The target was large subunit ribosomal protein L33 from Pentapetalae.

Target sequence: MINVLKMGEKKKAGAMLVRLVSAAGTGFFYVVKKTKRLHSNNIKLEFRKYDPRVNRHVLFTEAKMK

Starting antibody Fv, numbered sequentially along each chain: VH: QVQLVQSGAEVKKPGASVKVSCKASGYTFTDYILNWVRQATGQGLEWMGWILPENGNTGYAQKFQGRVTMTRNTSISTAYMELSSLRSEDTAVYYCARELPSPSTYALIYWGQGTTVTVSS VL: QSVLTQPPSVSAAPGQKVTISCSGSSSIFEVLDVSWYQQLPGTAPKLLIYDDDDRPSGIPDRFSGSKSGTSATLGITGLQTGDEADYYCGTKDTDNGNSIVFGGGTKLTVL

Co-folded model of the target and the binder:
Amino acid sequence: MINVLKMGEKKKAGAMLVRLVSAAGTGFFYVVKKTKRLHSNNIKLEFRKYDPRVNRHVLFTEAKMK
Amino acid sequence: QVQLVQSGAEVKKPGASVKVSCKASGYTFTDYILNWVRQATGQGLEWMGWILPENGNTGYAQKFQGRVTMTRNTSISTAYMELSSLRSEDTAVYYCARELPSPSTYALIYWGQGTTVTVSS
Amino acid sequence: QSVLTQPPSVSAAPGQKVTISCSGSSSIFEVLDVSWYQQLPGTAPKLLIYDDDDRPSGIPDRFSGSKSGTSATLGITGLQTGDEADYYCGTKDTDNGNSIVFGGGTKLTVL
């Protein structure tokens, strides 16, 4: 809980928003917070999350910024 | 030439249900998500929900949860939207619309001609 | 992103340029893809712009889109009387997952 609160406060000062895009190719995506430290270290986020268009948990990966 | 052809105008009383059809041609029906969007006279566009015809999965706007059912019959390439417990504020033109393919989904490239539903006493 | 704000109306003379704005209410808008739709009187909407600045086949290049920060812009040059219509922006509503949110619409009058 402390890490989540600390990240929330740091997010206002040093976080960015990114899209996580479904590997199922449905176009479904989530918007999540990413620390600028992770971004500058070239670390791409990925999580297994629910895609309601295929009704399955699938891999979601960070999309390139447009 | 992609076409979405919708069923004809409906006049309903409050409390009734309406089922609007949308027949697709010119593309593989099961490959693309269809959305339903409505527009009351002189008002803006209001998104109602989507259906993926391949598997029948749907997602509905919270406002319509419990009153809307979206279905399809893949053998005749037709989608349906049924809205129950109609009220006067449901008077609108109802559109079906097809998404662009991945990755540009959530943009609606092809639209049906619209179906006017009038709910009056 | 649950609200997209558009001016209720804009006007310009034939041959001129006009812009129509679409403002998101939060920084999430910066990472969302914006679409623009034209609705001529008595007709269904027509997709003009997707992915912020791309045109579907058949849309002339006098229609353009851009996005910066929490604001997206539809540009129309060489205005014609046939451009008189309602214009809507649209994007994904991340607060509701699989939903689309539309702006309130902008009526373009060509004078």
């Amino acid at each position: 809980m402390i890490n989540v609160l600390k990240m929330g406060e740091k997010k206002k000062a040093g976080a960015m928003l990114v899209r996580l895009v479904s590997a199922a190719g449905t176009g479904f995506f989530y918007v999540v917070k990413k620390t600028k430290r992770l971004h500058s270290n070239n670390i791409k986020l990925e999580f297994r999350k629910y895609d309601p268009r295929v009704n399955r948990h699938v891999l979601f990966t960070e999309a390139k910024m447009k | 030439q992609v076409q979405l052809v919708q069923s004809g105008a409906e006049v309903k009383k409050p409390g009734a249900s309406v089922k609007v059809s949308c027949k697709a041609s010119g593309y593989t029906f099961t490959d693309y998500i269809l959305n339903w969007v409505r527009q009351a006279t002189g008002q803006g566009l209001e998104w109602m929900g989507w259906i993926l015809p391949e598997n029948g999965n749907t997602g509905y706007a919270q406002k319509f949860q419990g009153r809307v059912t979206m279905t399809r019959n893949t053998s005749i390439s037709t989608a349906y939207m049924e809205l129950s417990s109609l009220r006067s504020e449901d008077t609108a033109v109802y559109y079906c619309a097809r998404e662009l393919p991945s990755p540009s989904t959530y943009a609606l490239i092809y639209w049906g001609q619209g179906t006017t539903v009038t709910v009056s006493s | 992103q649950s609200v997209l704000t558009q001016p209720p109306s804009v006007s310009a003379a034939p041959g001129q340029k006009v812009t129509i704005s679409c403002s998101g209410s939060s920084s999430i808008f910066e990472v969302l893809d914006v679409s623009w739709y034209q609705q001529l009187p008595g007709t269904a909407p027509k997709l003009l712009i997707y992915d912020d600045d791309d045109r579907p086949s058949g849309i002339p290049d006098r229609f353009s889109g851009s996005k910066s920060g929490t604001s997206a812009t539809l540009g129309i040059t060489g205005l014609q009387t046939g451009d008189e219509a309602d214009y809507y922006c649209g994007t994904k509503d991340t607060d509701n997952g699989n939903s689309i949110v539309f702006g309130g619409g902008t009526k373009l009058t060509v004078l």

All structures and binding outcomes described here were predicted by computation, and none was measured.

Round 1 tested light Asn98→Glu in CDR-L3, where the asparagine rested against target Phe28. The variant underperformed the starting design by a wide margin in silico and was dropped. It could not be placed reliably on the target, so its contacts were unknown, but a negative charge may have been costly beside an aromatic ring.

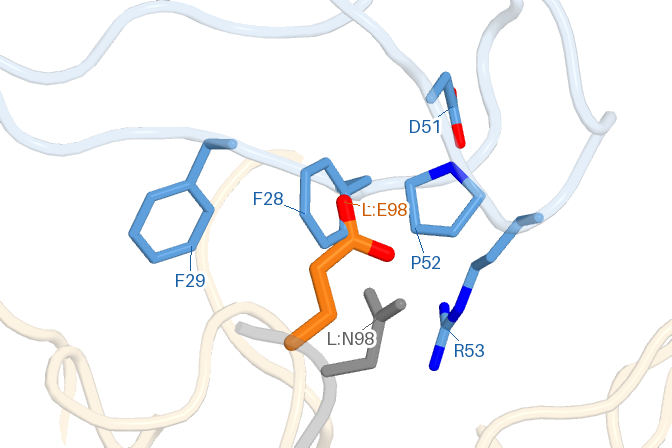
Light Asn98→Glu overlaid on the earlier design's pose near target Phe28 and Phe29, with the old side chain gray, the new one orange and target residues blue. Throughout, dashed lines are the polar contacts of just the one model drawn; only those that persist from model to model count as bonds in the text.

In round 2, heavy Leu52→Glu changed a CDR-H2 residue that only grazed target Arg53. The mutation was predicted to destabilize the complex severely and was not kept. No dependable binding arrangement emerged. Although an acid near an arginine looks attractive, the leucine may have been needed to support the surrounding loop.

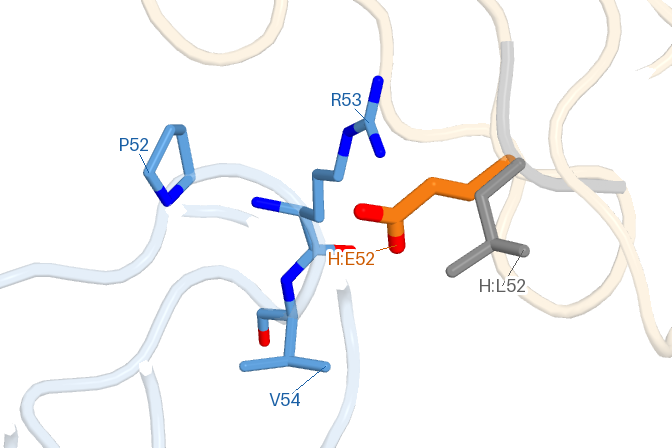
Heavy Leu52→Glu overlaid on the earlier pose, with target Pro52, Arg53 and Val54.

Round 3 combined heavy Ser102→Leu/Tyr106→Arg in CDR-H3. The serine lightly touched target Gly25, and the tyrosine had no consistent target contact. The pair greatly underperformed in silico, leaving the starting design in place. The variant's position on the target was uncertain. Added bulk, added charge or the missing ring could each have disturbed the loop, and neither mutation could be blamed alone.

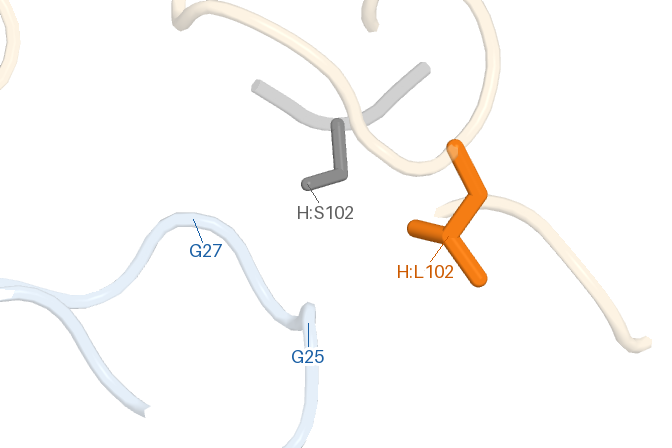
Heavy Ser102→Leu overlaid on the earlier pose, with target Gly25 and Gly27.

Heavy Glu99→Asp, in round 4, shortened the CDR-H3 side chain that formed a salt bridge with target Arg53. A large destabilization was predicted, and the glutamate stayed. The complex could not be modelled with confidence. Aspartate carries the same charge but is one methylene shorter, so reach and geometry probably mattered here.

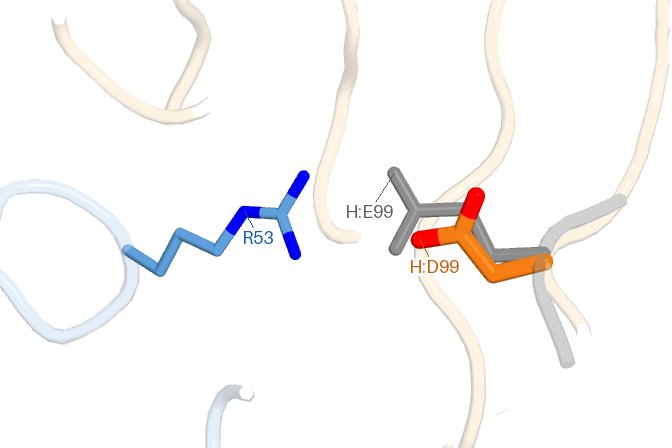
Heavy Glu99→Asp overlaid on the earlier pose, with target Arg53.

Round 5 introduced heavy Thr105→Asn/light Ile28→Val. The CDR-H3 threonine lay against target Gly27, and the CDR-L1 isoleucine against target Leu17 and Val31. In silico the variant roughly matched the starting design, which remained the best design so far. Heavy Asn105 kept the Gly27 contact and added a hydrogen bond to the backbone of target Thr26, while the smaller light Val28 retained only target Val31. A gain and a loss may have cancelled, or both may have been minor.

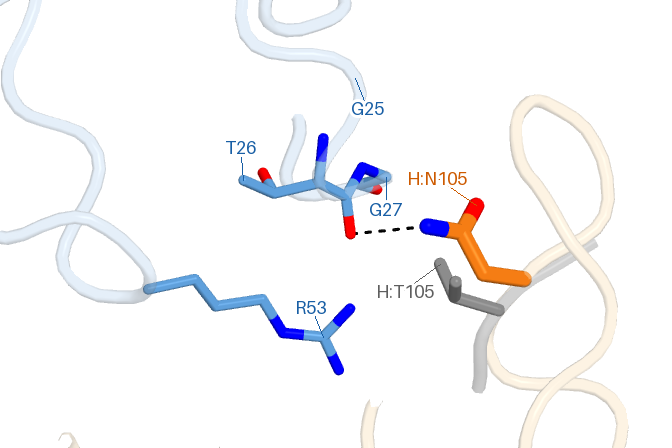
Heavy Thr105→Asn with target Gly25, Thr26, Gly27 and Arg53.

Round 6 tried heavy Thr105→Pro, replacing the same threonine beside target Gly27. This mutation was predicted to stabilize the complex and was carried forward. Proline still sat against Gly27, but contacts shifted elsewhere: heavy Tyr106 met target Phe29, light Asp52 formed a salt bridge with target Lys66, and light Thr94 lost target Val31. Because proline restricts the backbone, it may have held CDR-H3 in a shape that presented the tyrosine to the target.

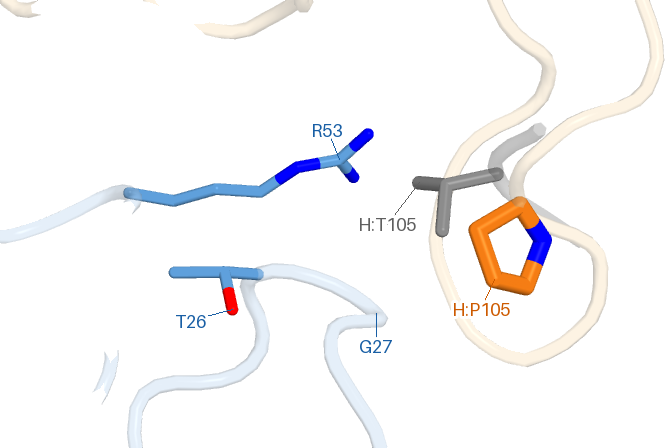
Heavy Thr105→Pro with target Thr26, Gly27 and Arg53.

In round 7, heavy Pro101→Lys altered a CDR-H3 position with no regular target contact. The variant outperformed the best design so far in silico and took its place. The lysine merely brushed target Gly25. Elsewhere, light Asp51 gained packing and a salt bridge with target Lys66, while light Asp52 lost its bridge. The lysine's own contact explained little, so the benefit may have come from a change in loop shape.

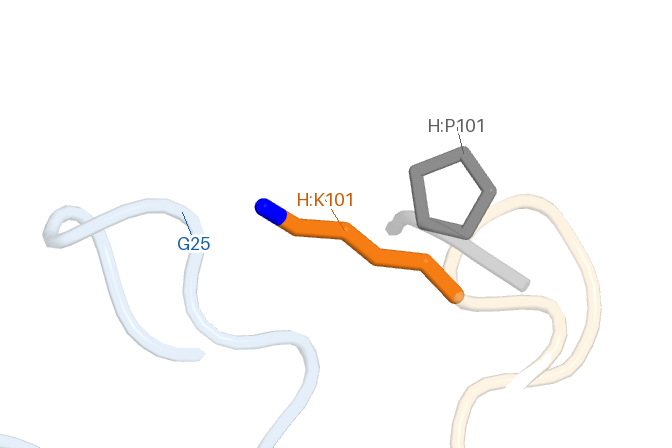
Heavy Pro101→Lys with target Gly25.

Round 8 paired light Lys92→Thr/Gly97→Asn in CDR-L3. The lysine leaned on target Phe29 and hydrogen-bonded to its backbone, whereas the glycine had no lasting contact. Together the mutations were predicted to stabilize the complex, and both were kept. Light Thr92 retained the packing without the hydrogen bond, and light Asn97 just reached target Phe28. Light Thr94 and Asn98 now packed against Phe29, with Asn98 also bonding to its backbone. The loop seemed to fit better around that residue, though this round could not separate the two mutations.

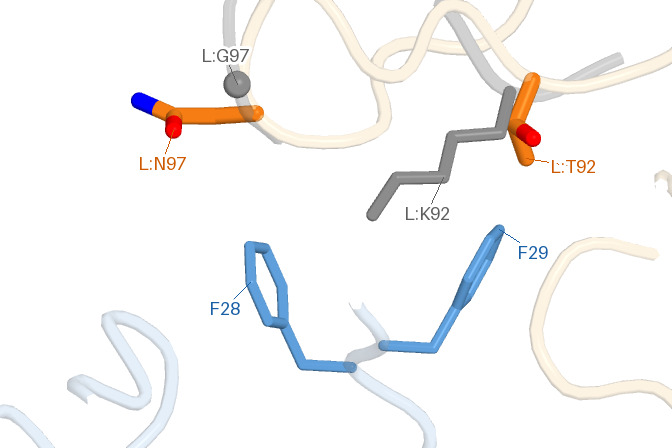
Light Lys92→Thr/Gly97→Asn with target Phe28 and Phe29.

Light Leu32→Trp, in round 9, enlarged a CDR-L1 side chain that lay against target Phe29. It underperformed heavily in silico, and the leucine was retained. No trustworthy model of the complex was obtained. The bulky indole probably did not fit where several binder residues already converged on one phenylalanine.

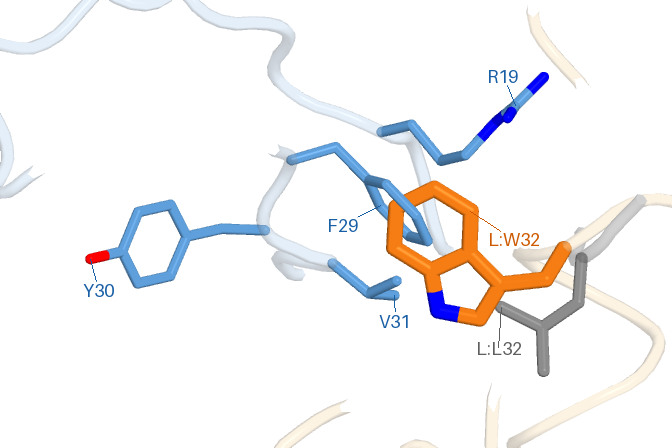
Light Leu32→Trp overlaid on the earlier pose, with target Arg19, Phe29, Tyr30 and Val31.

Round 10 examined light Thr92→Val, at another position touching target Phe29. Predicted stability was essentially unchanged, so the threonine stayed. Valine made the same contact, although light Asn98 no longer packed against Phe29. Threonine and valine have similar branched shapes, which suggested that the hydroxyl was dispensable.

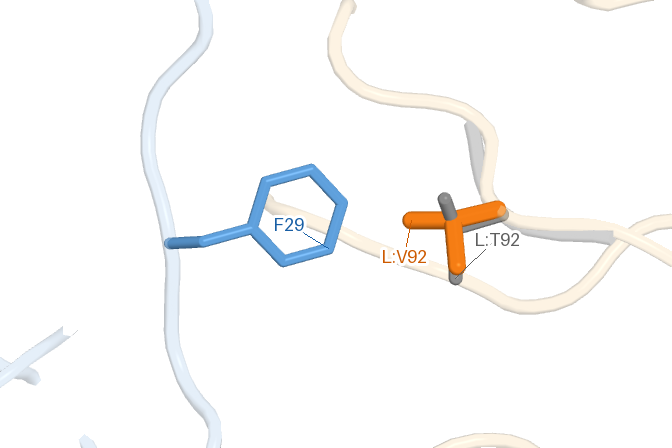
Light Thr92→Val with target Phe29.

Round 11 tested light Thr92→Val/Asn97→Gly, with the threonine lying against target Phe29 and the asparagine skimming target Phe28. The variant was on a par with the best design so far in silico and was not adopted. Both new residues kept those contacts, and light Asn98 again lost its packing against Phe29. Read alongside round 10, this implied that light Asn97 contributed little and that the gain in round 8 probably came mainly from replacing light Lys92.

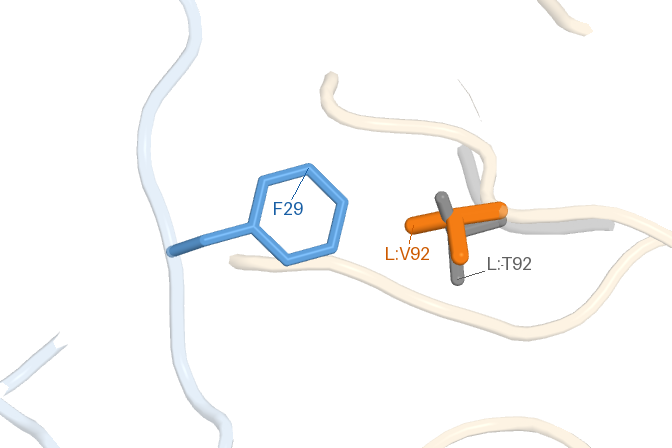
Light Thr92→Val in the double mutant, with target Phe29.

In round 12, heavy Tyr106→Leu replaced the CDR-H3 ring that by then rested on target Phe29 and Arg53. The mutation was predicted to destabilize the complex and was set aside. Leucine made only glancing contact with either residue. A flat aromatic ring can pack against both a phenyl ring and an arginine, and the shorter aliphatic side chain apparently could not span the two.

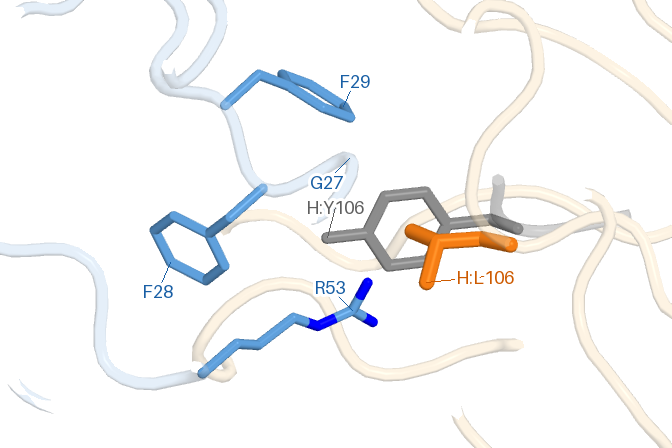
Heavy Tyr106→Leu with target Gly27, Phe28, Phe29 and Arg53.

Round 13 made heavy Ala107→Ser at a CDR-H3 position with no persistent target contact. The computed outcome was about neutral, and the alanine remained. Serine did not engage the target either, so a small change off the contact surface seemed to be tolerated.

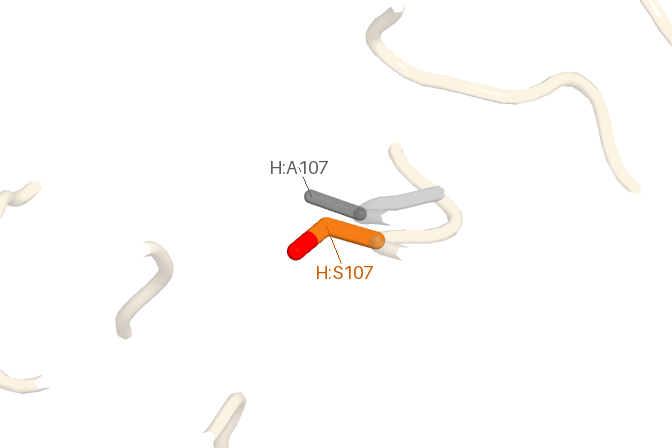
Heavy Ala107→Ser, with no target residue close enough to be drawn.

Light Asn98→Leu, in round 14, changed the residue that touched target Phe28 and Phe29 and hydrogen-bonded to the Phe29 backbone. In silico it underperformed the best design so far and was discarded. Leucine still lay against both phenylalanines, and heavy Tyr106 gained a contact with target Gly27, but the hydrogen bond was gone. Together with the glutamate result in round 1, this suggested that the site preferred a neutral side chain able to donate a hydrogen bond.

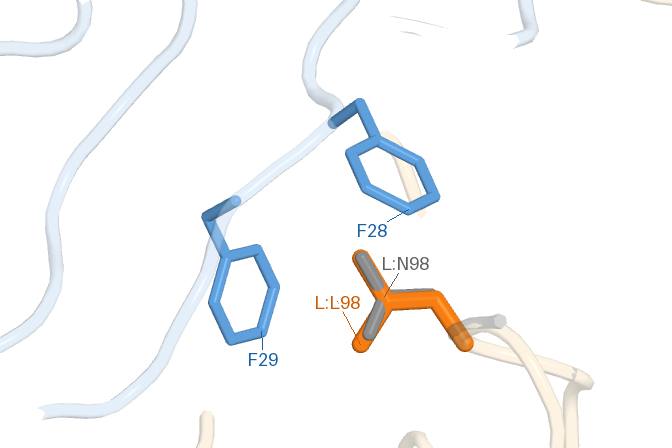
Light Asn98→Leu with target Phe28 and Phe29.

Round 15 combined heavy Asn57→Gln/Glu99→Gln. The CDR-H2 asparagine hydrogen-bonded to the backbone of target Arg53, while the glutamate by then made only marginal contact with that arginine. The pair was predicted to destabilize the complex greatly and was rejected. No reliable placement was found. Lengthening the amide may have broken its hydrogen bond, and neutralizing the acid may have removed an attraction to Arg53, but the two effects could not be told apart.

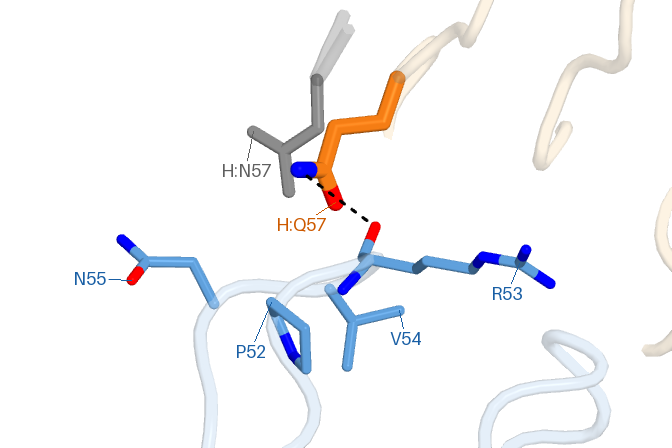
Heavy Asn57→Gln overlaid on the earlier pose, with target Pro52, Arg53, Val54 and Asn55.

The best design overall came from round 8 and carried heavy Pro101→Lys/Thr105→Pro and light Lys92→Thr/Gly97→Asn. It far outperformed the starting design in silico, and its interface was predicted with moderate confidence.

Final sequence: VH: QVQLVQSGAEVKKPGASVKVSCKASGYTFTDYILNWVRQATGQGLEWMGWILPENGNTGYAQKFQGRVTMTRNTSISTAYMELSSLRSEDTAVYYCARELKSPSPYALIYWGQGTTVTVSS VL: QSVLTQPPSVSAAPGQKVTISCSGSSSIFEVLDVSWYQQLPGTAPKLLIYDDDDRPSGIPDRFSGSKSGTSATLGITGLQTGDEADYYCGTTDTDNNNSIVFGGGTKLTVL

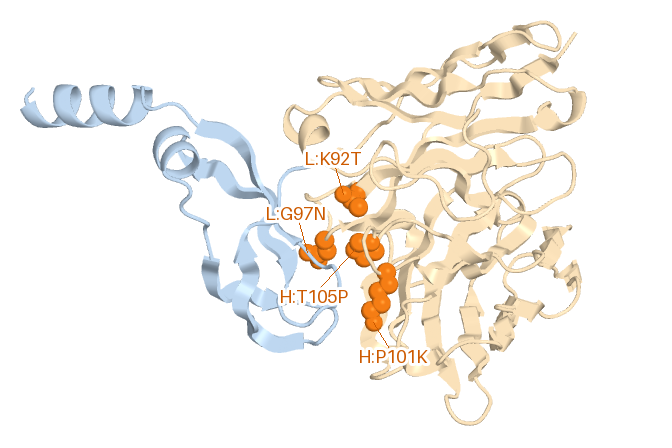
The whole final complex, with the target pale blue, the binder pale orange and the side chains that differ from the start as orange spheres.

Taken together, the predictions favored a binder that surrounded target Phe28 and Phe29 with closely fitting side chains. That meant leucine at light 32, a small branched residue such as threonine or valine at light 92, and asparagine at light 98 to bond with the backbone, supported by light Thr94. An aromatic ring at heavy 106 linked this patch to target Arg53. Proline at heavy 105, against target Gly27, and lysine at heavy 101 were also favored, possibly for their effects on loop shape.

Target Arg53 was further held by packing from heavy Ile33 and Trp50 and by hydrogen bonds to its backbone from heavy Asn55 and Asn57, with heavy Leu52 and Glu99 preferred nearby despite their slight final contacts. Hydrophobic light Ile28 and Val31 covered target Leu17 and Val31. Acidic side chains met the target's other positive charges, light Asp33 pairing with target Arg19 and light Asp51, Asp53 and Asp54 with target Lys66, although no mutation tested these aspartates.

The predictions disfavored glutamate at light 98 or heavy 52, tryptophan at light 32, a shorter acid at heavy 99, and leucine in place of heavy Tyr106 or light Asn98. Heavy Ser102→Leu/Tyr106→Arg and heavy Asn57→Gln/Glu99→Gln were also disfavored, but were judged only as pairs.